User: The target is 1,3-beta-glucan synthase regulator, possibly just one domain of it: MADIQDLIDRLNSSSKHEIFWLGAADKSQISNLENALMLTFPEDFKVFLEKTGGGGVVEQEISGIEDNNALAEFGGTIFYDTNYCRKEYSLPDNLVVIYLKDDEVCWCIDTSKNNNGVVVSFDLFSKKIAKNLFPSFYDFFKEYVELRS

The starting antibody Fv, numbered sequentially along each chain: VH: EVQLQESGPSLVKPSQTLSLTCSVTGDSVSSKEWSWIRKFPGNKLEYMGYIKKDGRAFYHPSLKSRISITRDTSKNQYYLQLNSVTTEDTATYYCASGDRRVWGAGTTVTVSS VL: DIVLTQSPATLSVTPGDSVSLSCRASQSVVFDLHWYQQKSHESPRLLIKYADIRISGIPSRFSGSGSGTDFTLSINSVETEDFGMYFCQQTTLFPETFGGGTKLEIK

In silico complex, binder last:
């Protein structure tokens, strides 16, 4: 696995932005989330959640697990953001929201067999995948950190 | 169909506060993000800030000390307040939806003695 | 802040010509680059979102391409109603920023 910790350390060392992490998530809480969403996360994303629980740059937070409670129903949690998009925008069951970009798109991990781990842009207006953005969560997070450090 | 209309003064004196209103029709002001954008003489556009669905506002760093964006859900309006204006704040001010699809007609504000 | 540099500043063409407008970003904006048209006495109109997705109702002669730092708006067979200003905008990092614009004018 690419070194997620090096990227976390790089972002934390930057003075450009306010950083807030939701706090390390237990493997059991990550498993509870996978079961509740009926899908399996890529390993690099699980490592990220174990180390940080989600978050990052304030106002540009990566969705996560708040207070080590996978099923918390607050905006910015994976559980809430994914279920909200499933209900309101017909998000496919194989997509997990990781970055609620704006009113028009959200960025998701595709957990389908053929596209497993790819980060995609889902267009909330057209209700379709618009683009494949990154081949993995690691590649997304690397770019996220590079742009903000 | 969403429509946006700016209203407010066309002339403001230096050191005063510029206050603008954006009236929203065809959607709830609390259902989307809404922005203020201005266009300076010479065609330079500046994204001033926006207000999120939850009511929190975020501002261009250069304006942060003197800008406020607020909303009133009962009137279906959102507002720009810019304190301590100078002649450099002379611009056409636009309100716009967060999805970039709907803009007001714009209102030109001159800051002059 | 991410600086967007548009070129050329002015493009003088005859109706029927095909043109390309450039927008270069100081840092990668991935695909978060949008194109607007603004005619005299009008507000900006969104043409292209996310580099290459044409907005419903925009004529097919408009297209966008690019990713990262280099983006292009193409207009195939310019029509008289196309003359005006064209702006790019990035939404990758706050504050969102605009390019300086390209004026498309009749030769």
């Amino acid at each position: 696995m690419a070194d997620i910790q090096d990227l976390i350390d790089r972002l934390n060392s930057s003075s450009k932005h306010e950083i807030f992490w939701l706090g390390a998530a237990d493997k059991s809480q990550i498993s509870n989330l996978e079961n509740a969403l009926m899908l399996t996360f890529p390993e690099d994303f699980k490592v990220f959640l174990e180390k940080t629980g989600g978050g990052g740059v304030v106002e540009q937070e990566i969705s996560g697990i708040e207070d080590n409670n996978a099923l918390a129903e607050f905006g910015g949690t994976i559980f809430y953001d994914t279920n909200y998009c499933r209900k309101e925008y017909s998000l496919p069951d194989n997509l997990v929201v990781i970055y609620l970009k704006d009113d028009e798109v959200c960025w998701c991990i595709d957990t389908s067999k053929n596209n497993n781990g790819v980060v995609v842009s889902f267009d909330l207006f057209s209700k379709k995948i618009a683009k494949n953005l990154f081949p993995s969560f690691y590649d997304f997070f690397k770019e996220y950190v590079e742009l903000r450090s | 169909e969403v429509q946006l209309q700016e209203s407010g003064p066309s002339l403001v004196k230096p050191s005063q506060t510029l206050s603008l209103t954006c009236s929203v029709t065809g959607d709830s002001v609390s259902s989307k993000e809404w922005s203020w954008i201005r266009k300076f003489p010479g065609n330079k556009l500046e994204y001033m800030g926006y207000i999120k669905k939850d009511g929190r506002a975020f501002y261009h760093p250069s304006l942060k000390s003197r800008i406020s964006i607020t909303r009133d859900t009962s009137k279906n309006q959102y507002y720009l307040q810019l304190n301590s204006v100078t002649t450099e704040d002379t611009a056409t001010y636009y309100c716009a939806s967060g999805d970039r699809r709907v803009w007001g007609a714009g209102t030109t504000v001159t800051v002059s003695s | 802040d991410i600086v967007l540099t548009q070129s050329p500043a002015t493009l003088s063409v005859t109706p029927g010509d095909s043109v390309s407008l450039s927008c270069r970003a100081s840092q990668s904006v991935v695909f978060d680059l949008h194109w607007y048209q603004q005619k005299s006495h009008e507000s900006p109109r969104l043409l292209i979102k996310y580099a290459d997705i044409r907005i419903s109702g925009i004529p097919s002669r408009f297209s966008g391409s690019g990713s990262g730092t280099d983006f292009t708006l193409s207009i195939n067979s310019v029509e008289t109603e196309d003359f005006g200003m064209y702006f790019c905008q990035q939404t990758t990092l706050f504050p969102e920023t605009f390019g300086g614009g390209t004026k498309l004018e009749i030769k």

Every structure and binding effect here comes from a model, with nothing measured.

Light I53, in CDR-L2, only grazes the target's A130 and K131. What does I53E do?

Reply: Predicted binding is stronger, so this design becomes the template for further replacements. The glutamate forms a salt bridge with K131, which probably outweighs its proximity to the target's negative D123. Heavy Y50 also picks up target E59.

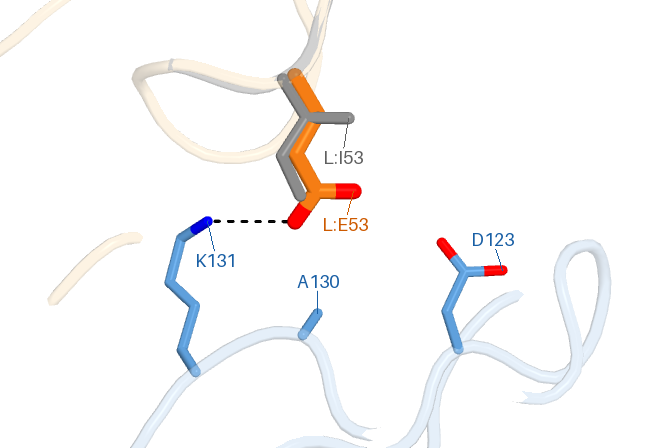
Light I53E near target D123, A130 and K131, with the old side chain gray, the new one orange and target residues blue. These views use one predicted model apiece and draw its polar contacts as dashes; only those that persist from model to model count as bonds in the text.

User: Light T92, in CDR-L3, makes backbone hydrogen bonds with target Q60 and R148. How about T92Y?

Reply: It scores far below the template. The model cannot place this antibody reliably, so crowding by the large ring is only a guess.

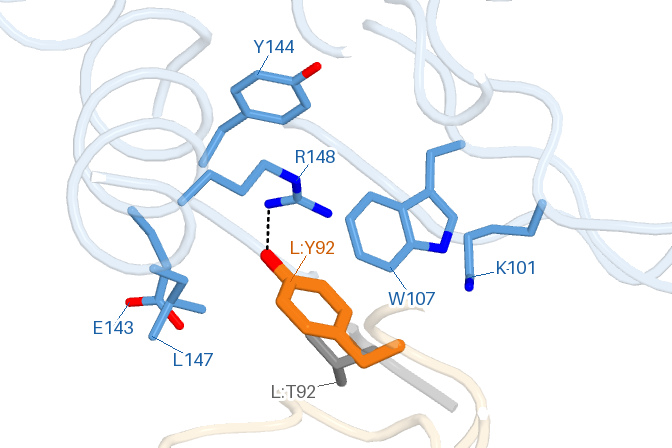
Light T92Y with target K101, W107, L147 and R148.

User: What about light V30L in CDR-L1, where valine rests against target F134?

Reply: This is expected to be a much stronger binder and becomes the template, keeping I53E. Leucine retains F134 and reaches the target's helix at E143 and L147. Its extra length seems to fill a largely hydrophobic patch, more than offsetting losses such as light S28's hydrogen bond to E143.

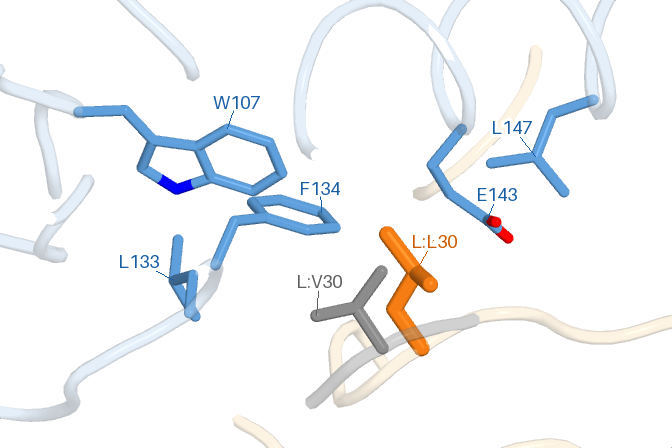
Light V30L with target F134, E143 and L147.

User: With that leucine against F134, E143 and L147, how does light L30N fare?

Reply: Predicted binding is much weaker. Asparagine only brushes target L133, F134 and E143. It is close to leucine in size but polar, suggesting that the patch needs nonpolar surface as well as reach.

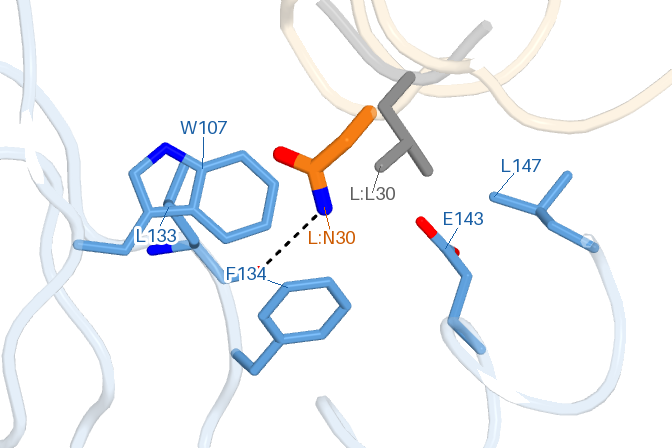
Light L30N with target L133, F134, E143 and L147.

User: Heavy R101, in CDR-H3, forms a salt bridge with target E104 and lies against F125. What happens with R101L?

Reply: The replacement is computed to be highly unfavorable. No trustworthy pose emerges, though losing the positive charge beside E104 is a plausible cause.

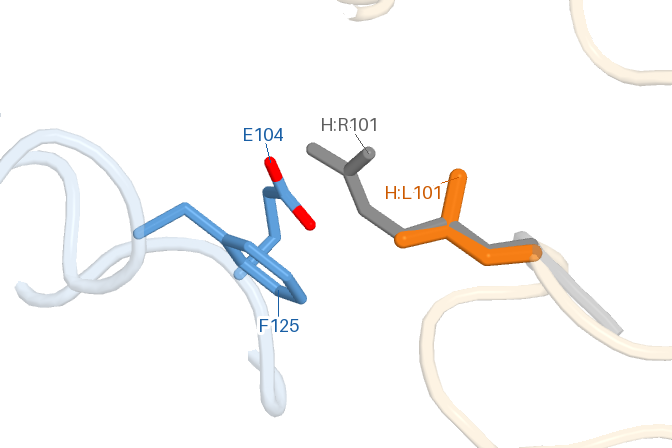
Heavy R101L laid onto the template's pose, with target E104 and F125.

User: Heavy E33, in CDR-H1, touches target D103 and makes a backbone hydrogen bond with it, despite their like charges. And E33T?

Reply: It scores below the template. Threonine keeps the backbone bond, adds another hydrogen bond to D103 and removes the repulsion. However, heavy K53 loses its salt bridge to D103, and heavy R56 its bridge to target E61. The glutamate may help position its neighbors.

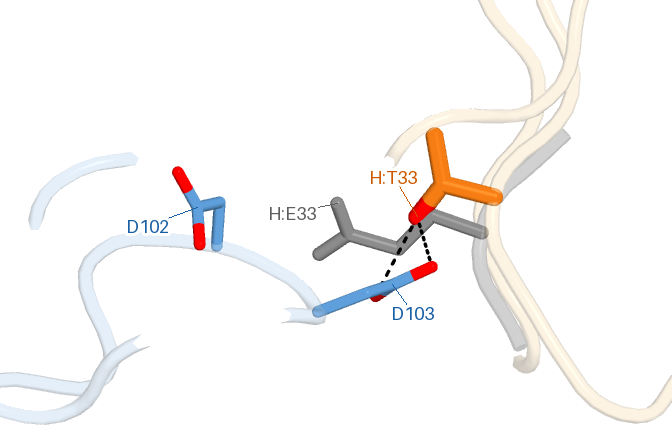
Heavy E33T with target D102 and D103.

User: Light Y50, in CDR-L2, hydrogen-bonds to target D102, lies against E104 and V105, and makes a backbone bond with K131. What comes of Y50P?

Reply: A much weaker binder is expected. Proline holds no lasting contact with the target. It lacks tyrosine's broad ring and hydroxyl, and may also distort the loop.

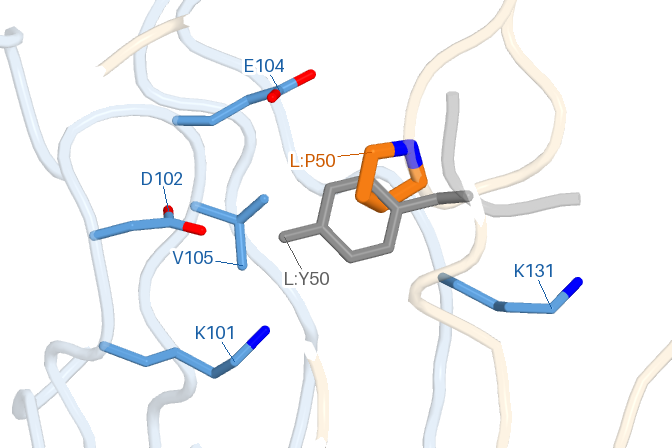
Light Y50P with target D102, E104, V105 and K131.

User: Light D32, in CDR-L1, sits against target K101 in a salt bridge. What is the effect of D32A?

Reply: Predicted binding is far weaker. Alanine makes no consistent contact, presumably because a methyl group offers the lysine neither reach nor charge. Heavy E33 and light E96 also end up near the target's like-charged D102.

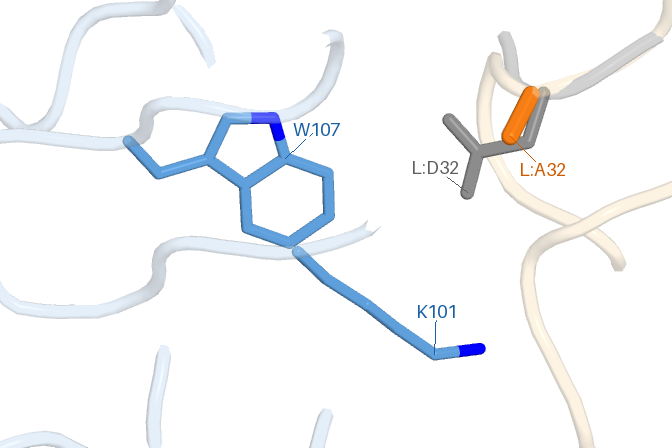
Light D32A with target K101 and W107.

User: Next to it, light F31 leans on target K131 and L133. What about F31Y?

Reply: It scores about level with the template, which stays as it is. Tyrosine covers the same residues, so the ring appears to do the work and the hydroxyl is simply tolerated.

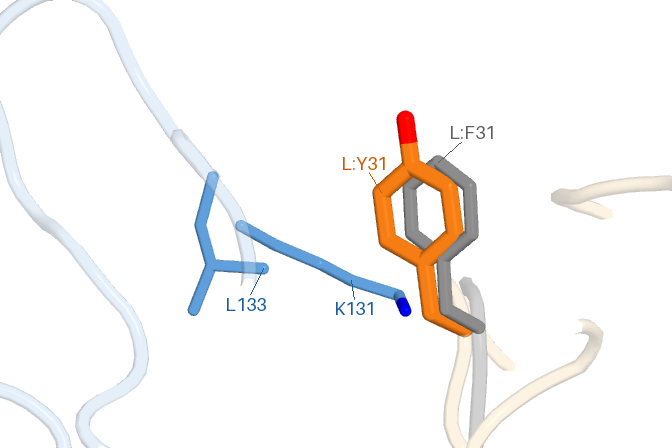
Light F31Y with target K131 and L133.

User: Heavy F58, in CDR-H2, covers target V58 and E59. How does F58L compare?

Reply: It is computed to be unfavorable. Leucine keeps E59 but loses V58, and heavy Y50 lets go of E59 as nearby salt bridges rearrange. A flat ring probably covers this target loop better.

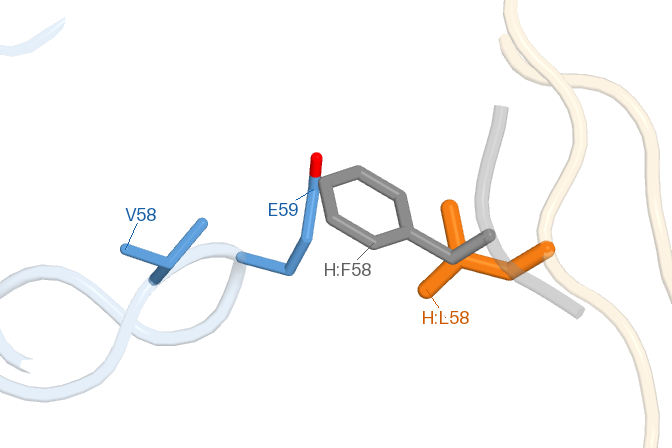
Heavy F58L with target V58 and E59.

User: Heavy K32, in CDR-H1, rests against target D103. What does K32H do?

Reply: The design falls far below the template in score. Histidine only skims D103. Shorter and mostly neutral, it may suit this acidic loop less well, though the small contact change hardly explains so large a drop.

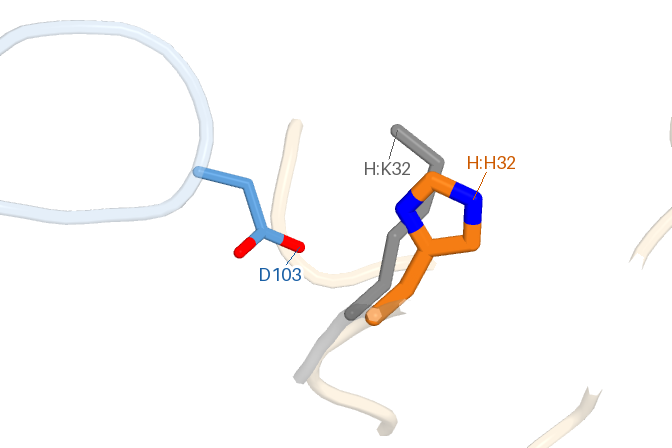
Heavy K32H with target D103.

User: Light E53 pairs with target K131 but sits near D123. What if E53K reverses the charge?

Reply: That is computed to be strongly unfavorable, and the pose is too uncertain to read contacts from. Lysine could attract D123 but would repel K131. Since glutamate also scores above isoleucine, K131 looks like the partner that matters.

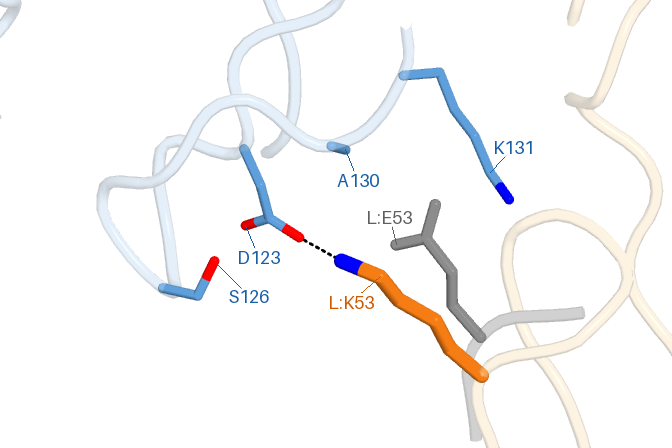
Light E53K with target D123, A130 and K131.

User: Back at light D32 and its salt bridge to target K101, how does D32Y do?

Reply: It is expected to be a far weaker binder, with no dependable pose. Both small alanine and bulky tyrosine score poorly here, which points to the lost negative charge as the shared cause.

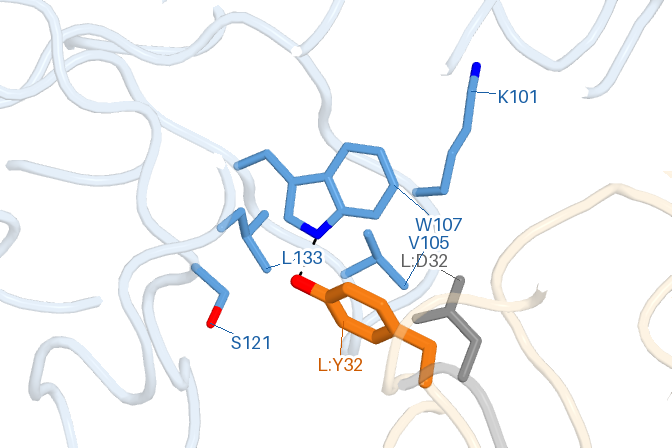
Light D32Y with target K101, V105, W107 and L133.

User: Heavy R56, in CDR-H2, forms a salt bridge with target E61. What about R56K?

Reply: Predicted binding is much weaker. Lysine keeps the charge yet finds no stable partner, and heavy Y50 loses target E59. Arginine's longer reach and broad guanidinium group may be what this acidic loop needs.

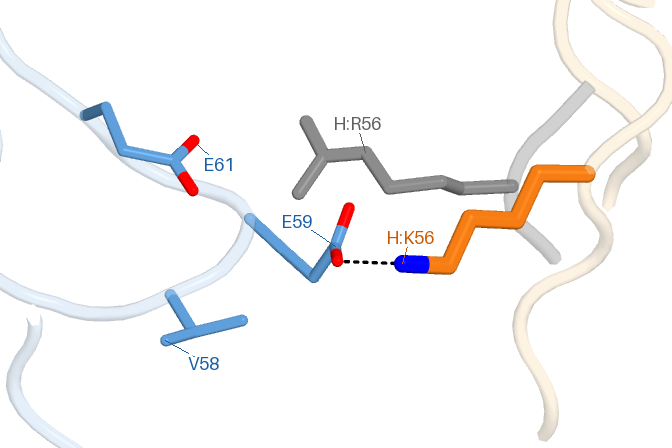
Heavy R56K with target V58, E59 and E61.

User: Returning to heavy R101, which meets target E104 and F125, what does R101Y give?

Reply: It scores far below the template. Tyrosine makes only glancing contact with E104 and loses F125, and heavy R100 bridging to E104 does not compensate. As with leucine, the likely deficit is a long, positive side chain.

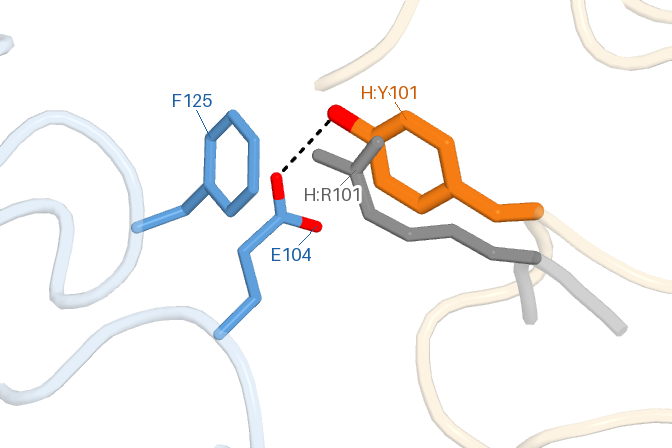
Heavy R101Y with target E104 and F125.

User: Light L93, in CDR-L3, lies against target L147 and R148. And L93N?

Reply: Predicted binding is essentially unchanged, so the template stands. Asparagine hydrogen-bonds to R148 and the backbone of L147, apparently an even trade for leucine's packing.

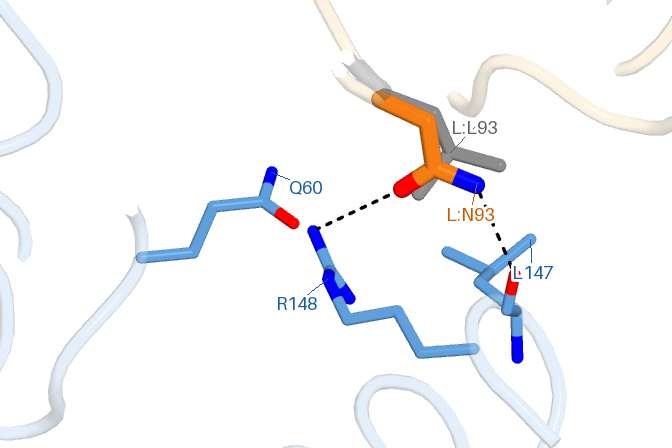
Light L93N with target Q60, L147 and R148.

User: Which design comes out best overall?

Reply: The one carrying light I53E+V30L. It has a confidently modelled interface and is expected to be a much stronger binder than the starting antibody: VH: EVQLQESGPSLVKPSQTLSLTCSVTGDSVSSKEWSWIRKFPGNKLEYMGYIKKDGRAFYHPSLKSRISITRDTSKNQYYLQLNSVTTEDTATYYCASGDRRVWGAGTTVTVSS VL: DIVLTQSPATLSVTPGDSVSLSCRASQSVLFDLHWYQQKSHESPRLLIKYADERISGIPSRFSGSGSGTDFTLSINSVETEDFGMYFCQQTTLFPETFGGGTKLEIK

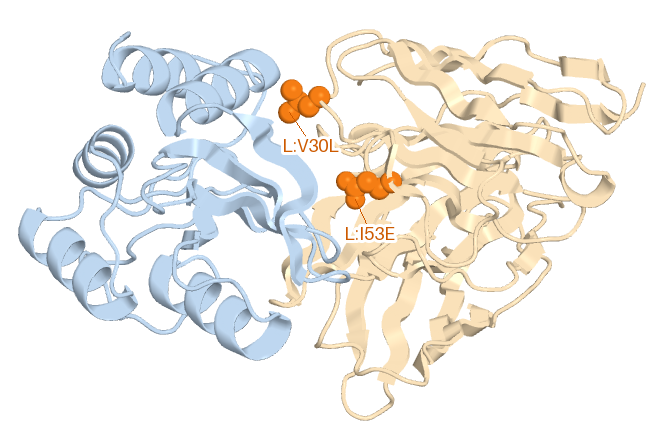
The final complex, with the target pale blue, the antibody pale orange and the side chains of light I53E+V30L as orange spheres.

User: What does this target want from a binder?

Reply: The predictions favor complementary charges around well-fitted nonpolar contacts. On the heavy chain, that means R101 for target E104 and F125, R56 for E61, K32 and E33 beside D103, and the F58 ring over V58 and E59.

On the light chain, they favor acids at 32 and 53 for target K101 and K131, leucine at 30 for the patch around F134 and L147, Y50 against D102, E104 and V105, and threonine over tyrosine at 92. There is latitude at light 31, for phenylalanine or tyrosine, and at light 93, for leucine or asparagine.

They argue against removing or reversing the paired charges, putting a polar residue at light 30 or proline at light 50, and assuming that lysine can stand in for arginine.